# A nanobody against a Streptomyces phosphopantetheine-binding protein

The starting design was a 122-residue nanobody aimed at a phosphopantetheine-binding protein, or possibly one domain of it, from Streptomyces gilvifuscus. All structures and binding changes here were computed, and none was confirmed by measurement. Residues are numbered sequentially along each chain, without an antibody numbering scheme.

Target: VFDSADAATQPGTEAEQLIADIWSEVLDLPGLDIHTNFFALGGHSLLATRIVSRLRAALNTDIPLALIFDNPTIHTMAIALEELLLETVAEPTAADGASIERTPS

Starting design: QVQLVESGGGSAQPGGSLRLSCAVSGSSDRILNDGWFRQAPGKQRELVARIWIGFEVTNYADSVKGRFTISRDNGWNTVYLQSNSLKPEDSAVYYCNVGAQRSGTLEFNDYWGQGTQVTVSS

This is the structural model for those sequences.
């Protein structure tokens, strides 16, 4: 089923839209298909770090770098992100170091 | 620029209730999330509750689940923390925190209130 895409599939949820906007900026690519693999778009670990950093800033919560590696499409990343938000408030014990104060200045 | 005005703190008896308010205003374009943190003397600041507005997701620290409720007033851009069944260990300075996006950009900033004291008698 997911193999049958004919044209670019646009974001359909708020999470997909946020992720798509961030991916577009970091990758410098407009009009991303939500089913396209990050690495097939030229993504690599430095760009993945930038994407996750932007998500952390947007959502004011810790987002693990593994999110994008384990869920390398906008669609799957959005699903994982929403599930993470439902669980995360109880989990700030992860090694997030900067936890409370995310403002650099 | 987002401006935050916190209110509703004060003293309570064990088992009592307080409703904290955070009125959000200013030149900021889009509020993405709002949260409440607290810090007791000698302890680290901890997240109490957060609401992700566009996702319609809320979450709570385990220590307050079932007792505290975060909510927002769509008409007045105000976020509330209804704090019920208060315990002495809930005594802390409570801070409102807002994550915002500057309109037309992917610049994300967070803002903090100055804090409001909650004191639950022991």
């Amino acid at each position: 089923v997911f193999d049958s895409a004919d044209a670019a599939t646009q974001p359909g949820t708020e999470a997909e839209q946020l992720i798509a906007d961030i991916w577009s900026e970091v990758l410098d690519l407009p009009g991303l298909d939500i089913h396209t693999n990050f690495f097939a778009l030229g993504g690599h670990s430095l760009l993945a770090t930038r994407i996750v950093s932007r998500l952390r800033a947007a959502l004011n919560t810790d987002i693990p770098l593994a999110l994008i590696f384990d869920n390398p499409t906008i669609h799957t990343m959005a699903i994982a992100l929403e599930e993470l938000l439902l669980e995360t408030v109880a989990e700030p014990t992860a090694a997030d170091g900067a936890s409370i104060e995310r403002t650099p200045s | 620029q987002v401006q935050l005005v916190e209110s509703g703190g004060g003293s309570a008896q064990p088992g009592g209730s307080l409703r904290l308010s955070c009125a959000v205003s200013g030149s900021s374009d889009r509020i993405l999330n709002d949260g409440w943190f607290r810090q007791a003397p000698g302890k680290q600041r901890e997240l109490v509750a957060r609401i992700w507005i566009g996702f319609e997701v809320t979450n709570y620290a385990d220590s307050v689940k079932g007792r505290f409720t975060i909510s927002r007033d769509n008409g007045w851009n105000t976020v509330y923390l209804q704090s019920n069944s208060l315990k002495p260990e809930d005594s802390a300075v409570y801070y409102c925190n807002v994550g915002a996006q500057r309109s037309g950009t992917l610049e994300f900033n967070d803002y903090w209130g100055q804090g409001t004291q909650v004191t639950v008698s022991s």

The nanobody sat against a largely helical surface. In CDR1, Arg30 formed a salt bridge with target Glu14, and Asn33 hydrogen-bonded to target Asn60 and the Ala58 backbone. From CDR2, Trp52, Phe55 and Val57 covered a patch around target Leu59, Leu81, Leu85 and Leu86. In CDR3, Leu106 lay against target Asp21 and Glu25, and Phe108 against Leu18, Ala57 and Ala58.

Each candidate was made from the template, the best design up to that point, and compared with it.

## Around target Asn60

The D110S candidate, modelled with the target, appeared to be a stronger binder. Asp110 in CDR3 had only grazed target Asn60 and Arg102, whereas Ser110 hydrogen-bonded to Asn60. The pose shifted, bringing binder Phe37 onto target Pro92, Val57 onto Glu82, and Arg50 into a hydrogen bond with the Asn60 backbone. A small, neutral side chain may have let the nanobody settle more snugly. This became the template.

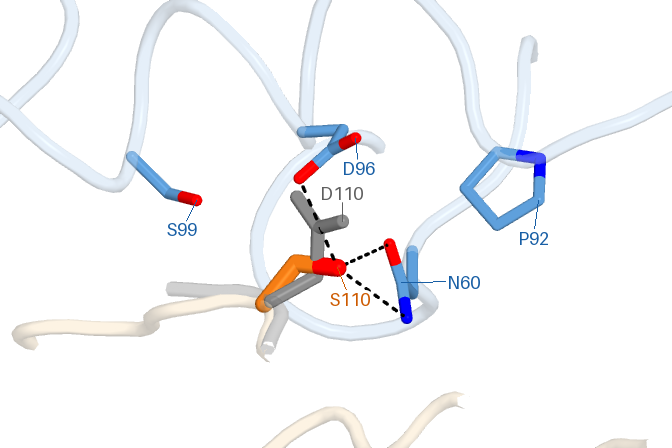
D110S with the old binder laid onto the new pose, showing the old side chain in gray, the new in orange, and target Asn60, Pro92, Asp96 and Ser99 in blue. The close-ups each come from a single predicted structure, whose polar contacts are dashed; the text follows the consensus of the predictions, so the two can differ.

N33D sharply impaired predicted binding, leaving no reliable pose. Binder Asn33 had hydrogen-bonded to target Asn60 and the Ala58 backbone. Aspartate has nearly the same shape, but it is charged and cannot donate a hydrogen bond to a backbone carbonyl, which probably explained the loss.

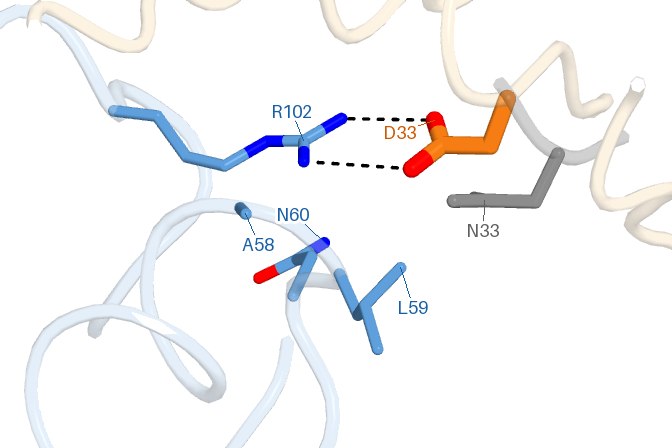
N33D beside target Ala58, Leu59, Asn60 and Arg102.

## The CDR1 and CDR2 face and its neighbours

Together, L32I, W52F and E107L made the nanobody much less sticky toward the target in the model, with no dependable pose. Binder Leu32 had rested on target Ala58, while Glu107 had no steady contact. Trp52 had covered target Leu59, Thr61 and Leu85 and hydrogen-bonded to the Leu59 backbone. Phenylalanine lacks the indole NH, making W52F a plausible cause, though it was not tested alone.

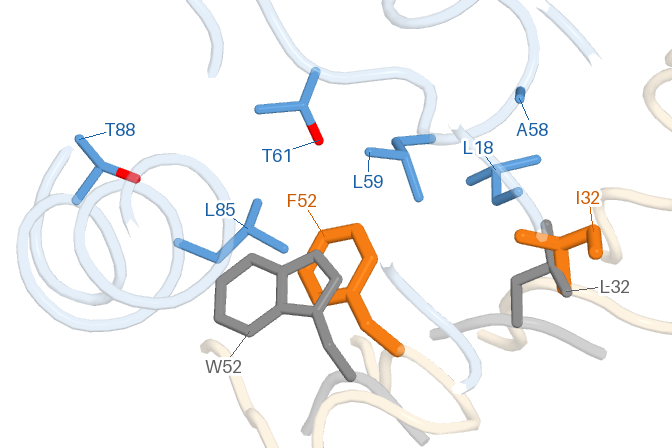
W52F and L32I near target Ala58, Leu59, Thr61 and Leu85.

For this binder, F55Y, V57K and N97I were predicted to hinder binding severely, and no pose was trustworthy. Binder Phe55 and Val57 had packed around target Glu82 and Leu85, and Asn97 had hydrogen-bonded to Asn60. The changes added polarity to a mostly greasy patch and removed it from a polar one, but their effects could not be separated.

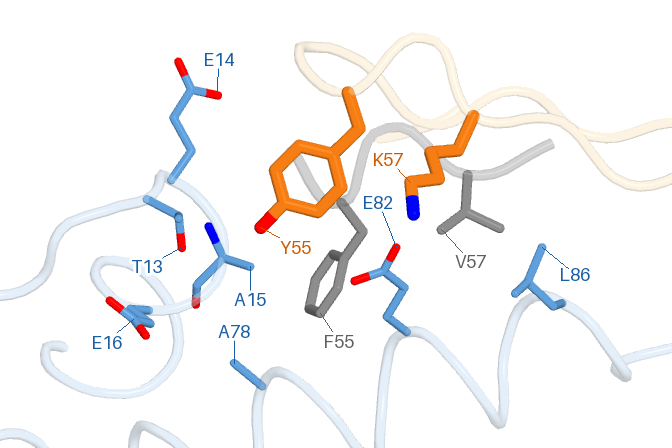
F55Y and V57K laid onto the earlier pose, near target Glu14, Ala15, Ala78, Glu82 and Leu86.

With S28D, A100M and S103P, predicted affinity improved. None of these CDR1 and CDR3 positions touched the target steadily before or after, so the contacts did not explain the gain. The pose shifted, perhaps through altered loop shape, and no single change could be credited. All three entered the template.

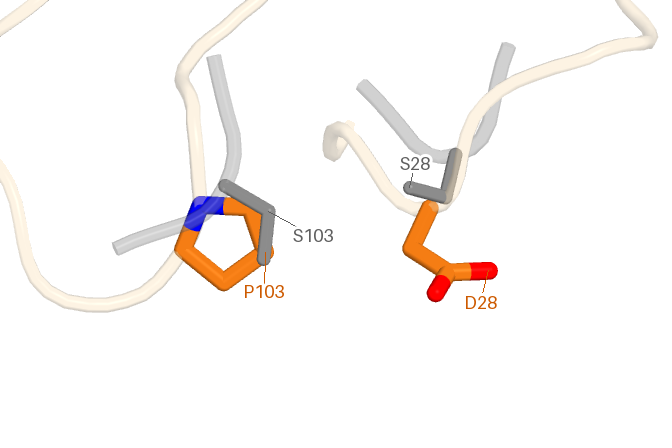
S28D and S103P, with no target residue close enough to be drawn.

The candidate carrying N33D, G99Q and S110G was modelled as a far weaker binder, without a credible pose. Binder Gly99 and Ser110 had only brushed target Asn60 in this template, while Asn33 held its hydrogen bonds to Ala58 and Asn60. N33D alone had already been damaging, so little could be learned about the other two changes.

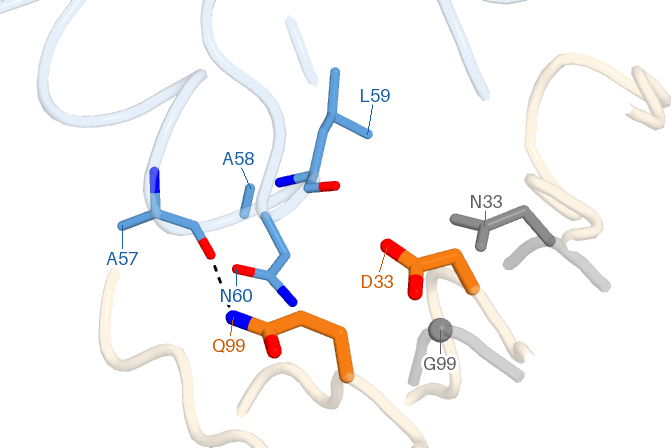
N33D and G99Q beside target Ala57, Ala58, Leu59 and Asn60.

Combining L32V, G54D and L106V greatly impaired computed binding, and the pose became uncertain. Binder Leu32 had scarcely reached target Ala58, and Gly54 had shared a backbone hydrogen bond with Ala15. Leu106 had lain on target Asp21, Ile22 and Glu25, its backbone bonded to Arg54. The new aspartate may have been repelled by target Glu14, though this was not isolated.

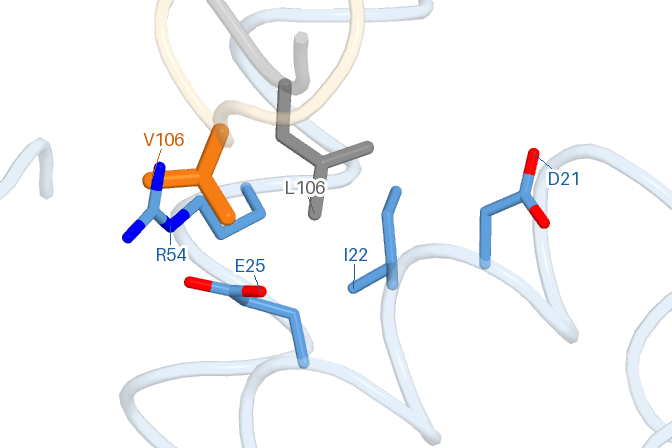
L106V laid onto the earlier pose, with target Asp21, Ile22, Glu25 and Arg54.

L32I, N33T and T58S left the nanobody far less sticky in the prediction, again without a convincing pose. Binder Leu32 and Thr58 had made only glancing contact with target Ala58 and Leu86, respectively. Threonine at binder position 33 may have been too short to reproduce the amide's hydrogen bonds, but Ile32 or Ser58 could also have contributed.

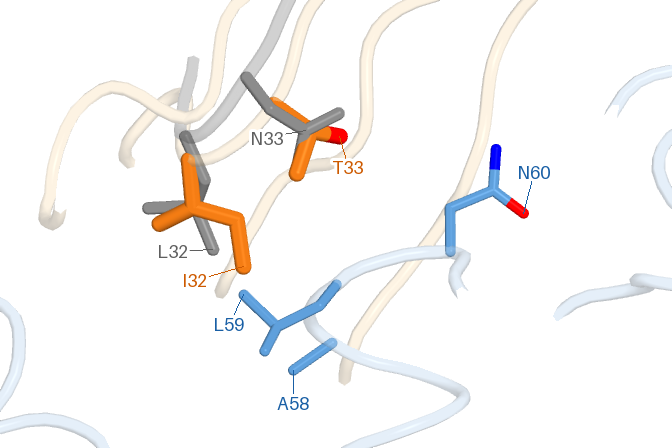
N33T and L32I beside target Ala58, Leu59 and Asn60.

## CDR3 and CDR2 at the target's loops and helices

S110M was predicted to hinder binding badly. Binder Ser110 had lightly touched target Asn60 and Ala94, and methionine packed against Asn60. However, the pose moved, breaking the hydrogen bonds from binder Gly54 to the Ala15 backbone and from Asn59 to the Leu85 backbone. The longer side chain seemed to buy local contact at the expense of CDR2. Serine stayed.

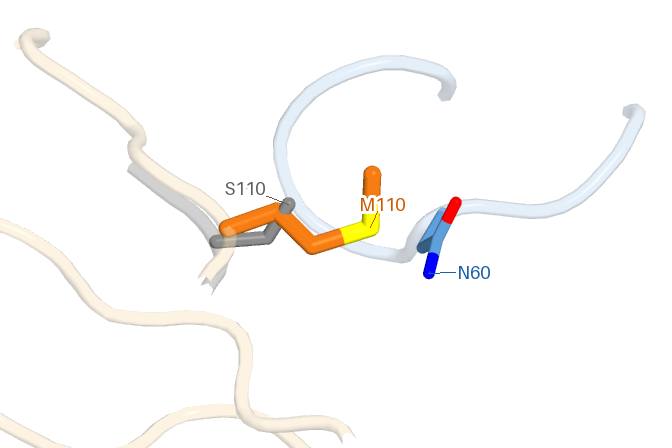
S110M beside target Asn60, with the old binder laid onto the new pose.

With G54H, F55L and N59H, computed affinity was compromised. Binder His54 only skimmed target Glu14, and the backbone bond to Ala15 was gone. Leu55 touched Glu14 and Ala15 but lost phenylalanine's contacts with Leu59, Leu81, Glu82 and Leu85. His59 bonded to the target backbone at Leu86 and Thr88, rather than Leu85 and Thr88, and packed against Val89. In the shifted pose, binder Arg50 gained a bond to Thr61, but Val57 left Glu82 and Phe108 left Leu18. Lost packing probably outweighed the new contacts.

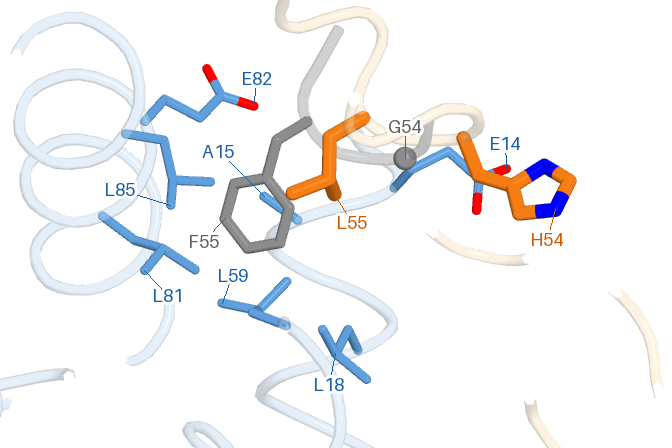
F55L and G54H among target Glu14, Ala15, Leu59, Leu81, Glu82 and Leu85.

The S110W candidate appeared in the model to be a much weaker binder. Tryptophan touched more than serine had, packing against target Leu59 and Asn60 and bonding to the Ala57 backbone. The pose shifted, and although binder Asn59 gained contact with Val89, it lost its bond to the Leu85 backbone. Binder Asn33 also lost its bond to Asn60, and Phe37 left Pro92. As with methionine, bulk here seemed to displace more valuable contacts.

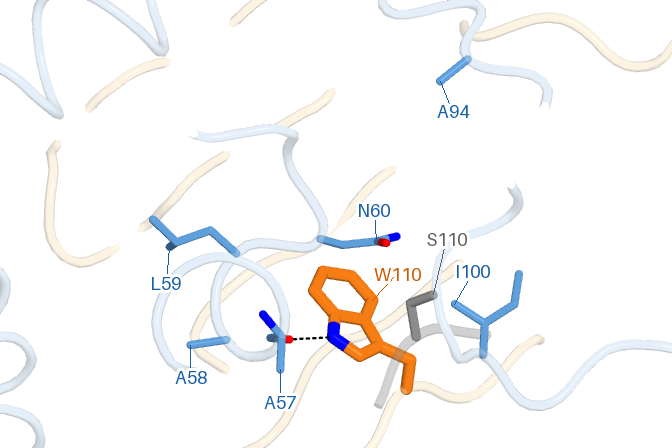
S110W near target Ala57, Ala58, Leu59, Asn60 and Ala94.

## Packing along the target helices

G54L improved predicted binding. Binder Gly54 had offered only its backbone hydrogen bond to target Ala15, and leucine traded that for packing against Glu14 and Leu18. It probably covered exposed nonpolar surface, including the carbon stem of the glutamate. Aspartate and histidine had been tried here only alongside other changes, so neither gave a clean comparison. Leu54 joined the template.

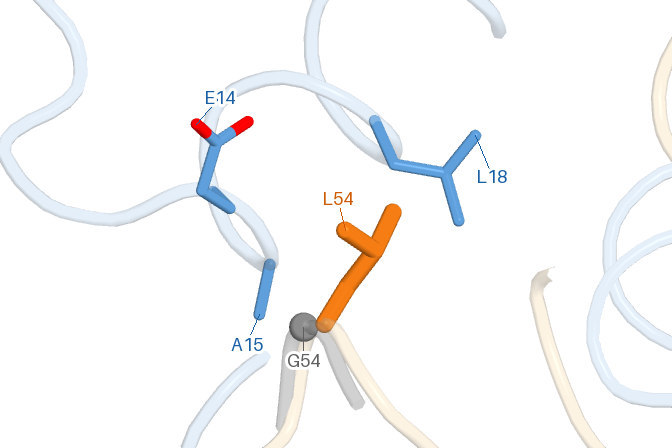
G54L beside target Glu14, Ala15 and Leu18.

F108L rendered the modelled nanobody far less sticky, and no pose could be assigned with confidence. The ring of binder Phe108 had bridged target Leu18, Ala57 and Ala58. Alanines leave room on a helix surface for a broad side chain, and leucine, though also hydrophobic, probably could not fill it.

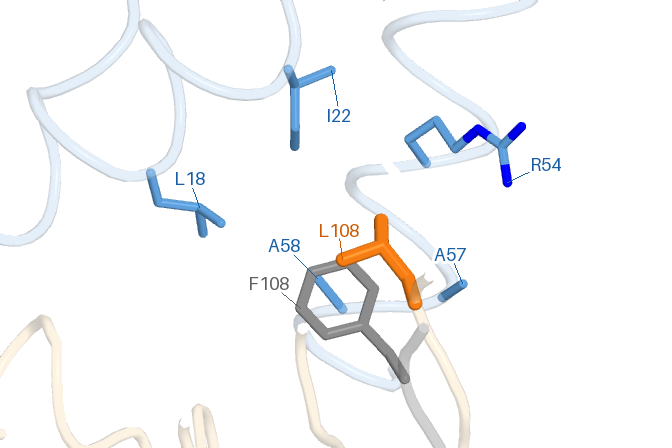
F108L among target Leu18, Ile22, Arg54, Ala57 and Ala58.

For this binder, F55R was expected to hinder binding greatly. Arginine lay against target Glu82 and formed a salt bridge with it, but gave up the ring's contacts with Ala15, Leu59, Leu81 and Leu85. The pose moved, adding contacts from binder Leu32, Trp52 and Leu54 to target Ala58, Thr61 and Ala15, respectively. These gains apparently could not make up for vacating the hydrophobic pocket.

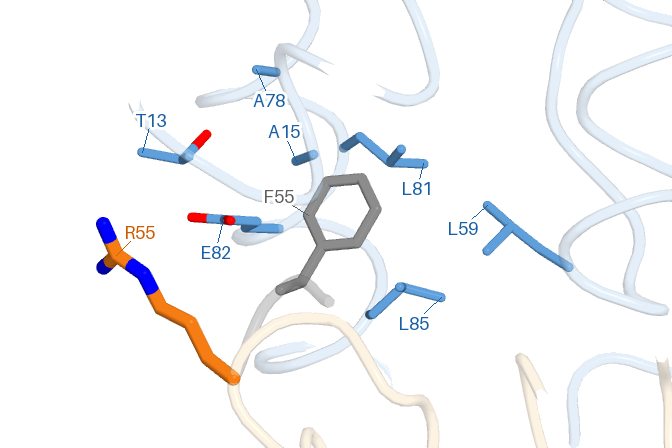
F55R among target Ala15, Leu59, Leu81, Glu82 and Leu85.

With L106V, predicted affinity was essentially unaltered. Valine kept leucine's contacts with target Asp21, Ile22 and Glu25, its backbone bonded to Arg54, and binder Phe108 gained contact with Ile22. This tolerance suggested that L32V or G54D lay behind the earlier triple's poor result, although the template had since changed. Leu106 was kept.

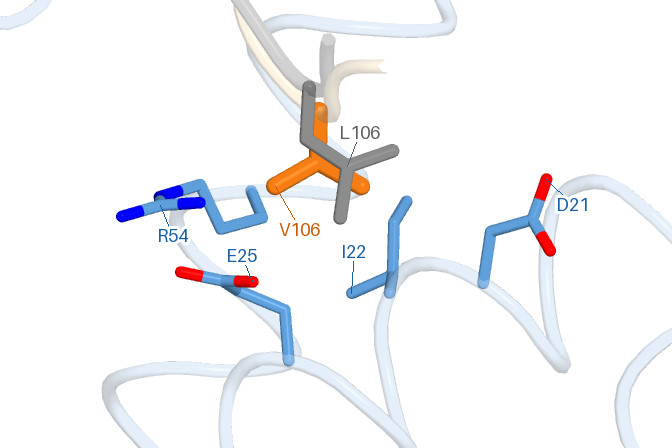
L106V against target Asp21, Ile22, Glu25 and Arg54.

The F55L candidate was modelled as a weaker binder. Leucine still touched target Ala15, Leu81, Glu82 and Leu85, but no longer reached Leu59. Its cost was smaller than arginine's, suggesting that hydrophobic character preserved part of the fit while the larger ring completed it. Phe55 stayed.

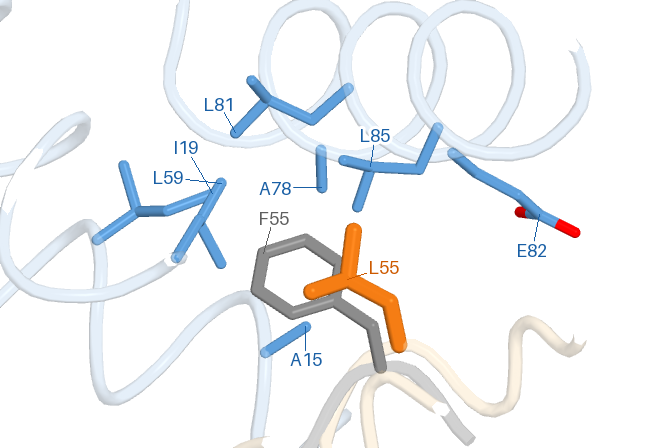
F55L among target Ala15, Leu59, Leu81, Glu82 and Leu85.

## What the target wants from a binder

The best design carried S28D, G54L, A100M, S103P and D110S. It was predicted to bind far better than the starting design, with a confidently modelled interface.

Final design: QVQLVESGGGSAQPGGSLRLSCAVSGSDDRILNDGWFRQAPGKQRELVARIWILFEVTNYADSVKGRFTISRDNGWNTVYLQSNSLKPEDSAVYYCNVGMQRPGTLEFNSYWGQGTQVTVSS

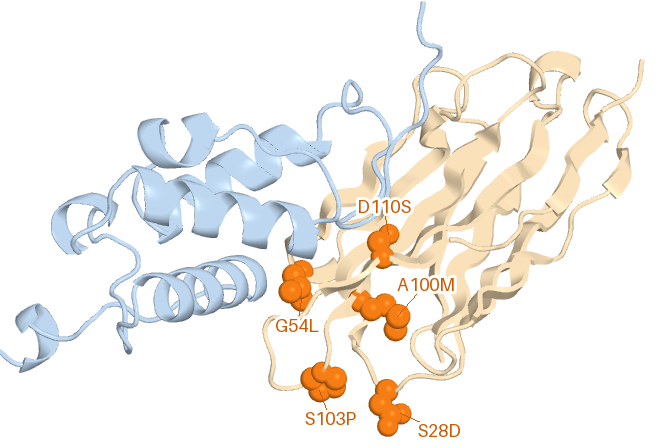
The whole final complex, with the target in pale blue, the binder in pale orange and side chains that differ from the start as orange spheres.

The predictions favored well-fitted hydrophobic side chains on the target's helices. Binder Phe55 filled the pocket of Ala15, Leu59, Leu81 and Leu85, flanked by Trp52 and Val57, while Phe108 spanned Leu18, Ala57 and Ala58. Leucine suited binder position 54, against target Glu14 and Leu18, and either leucine or valine served at 106.

Around target Asn60, they favored compact, neutral hydrogen-bonding groups. Binder Asn33, Asn97 and Ser110 all bonded to that residue in the final model. Binder Asn33, Arg50, Trp52 and Asn59 also engaged the target backbone, and framework Phe37 rested on Pro92.

The predictions argued against aspartate at binder position 33, aspartate or bulk at 110, leucine in place of the ring at 55 or 108, and trading the pocket at 55 for a salt bridge. An added contact did not pay when it came at the cost of the surrounding fit.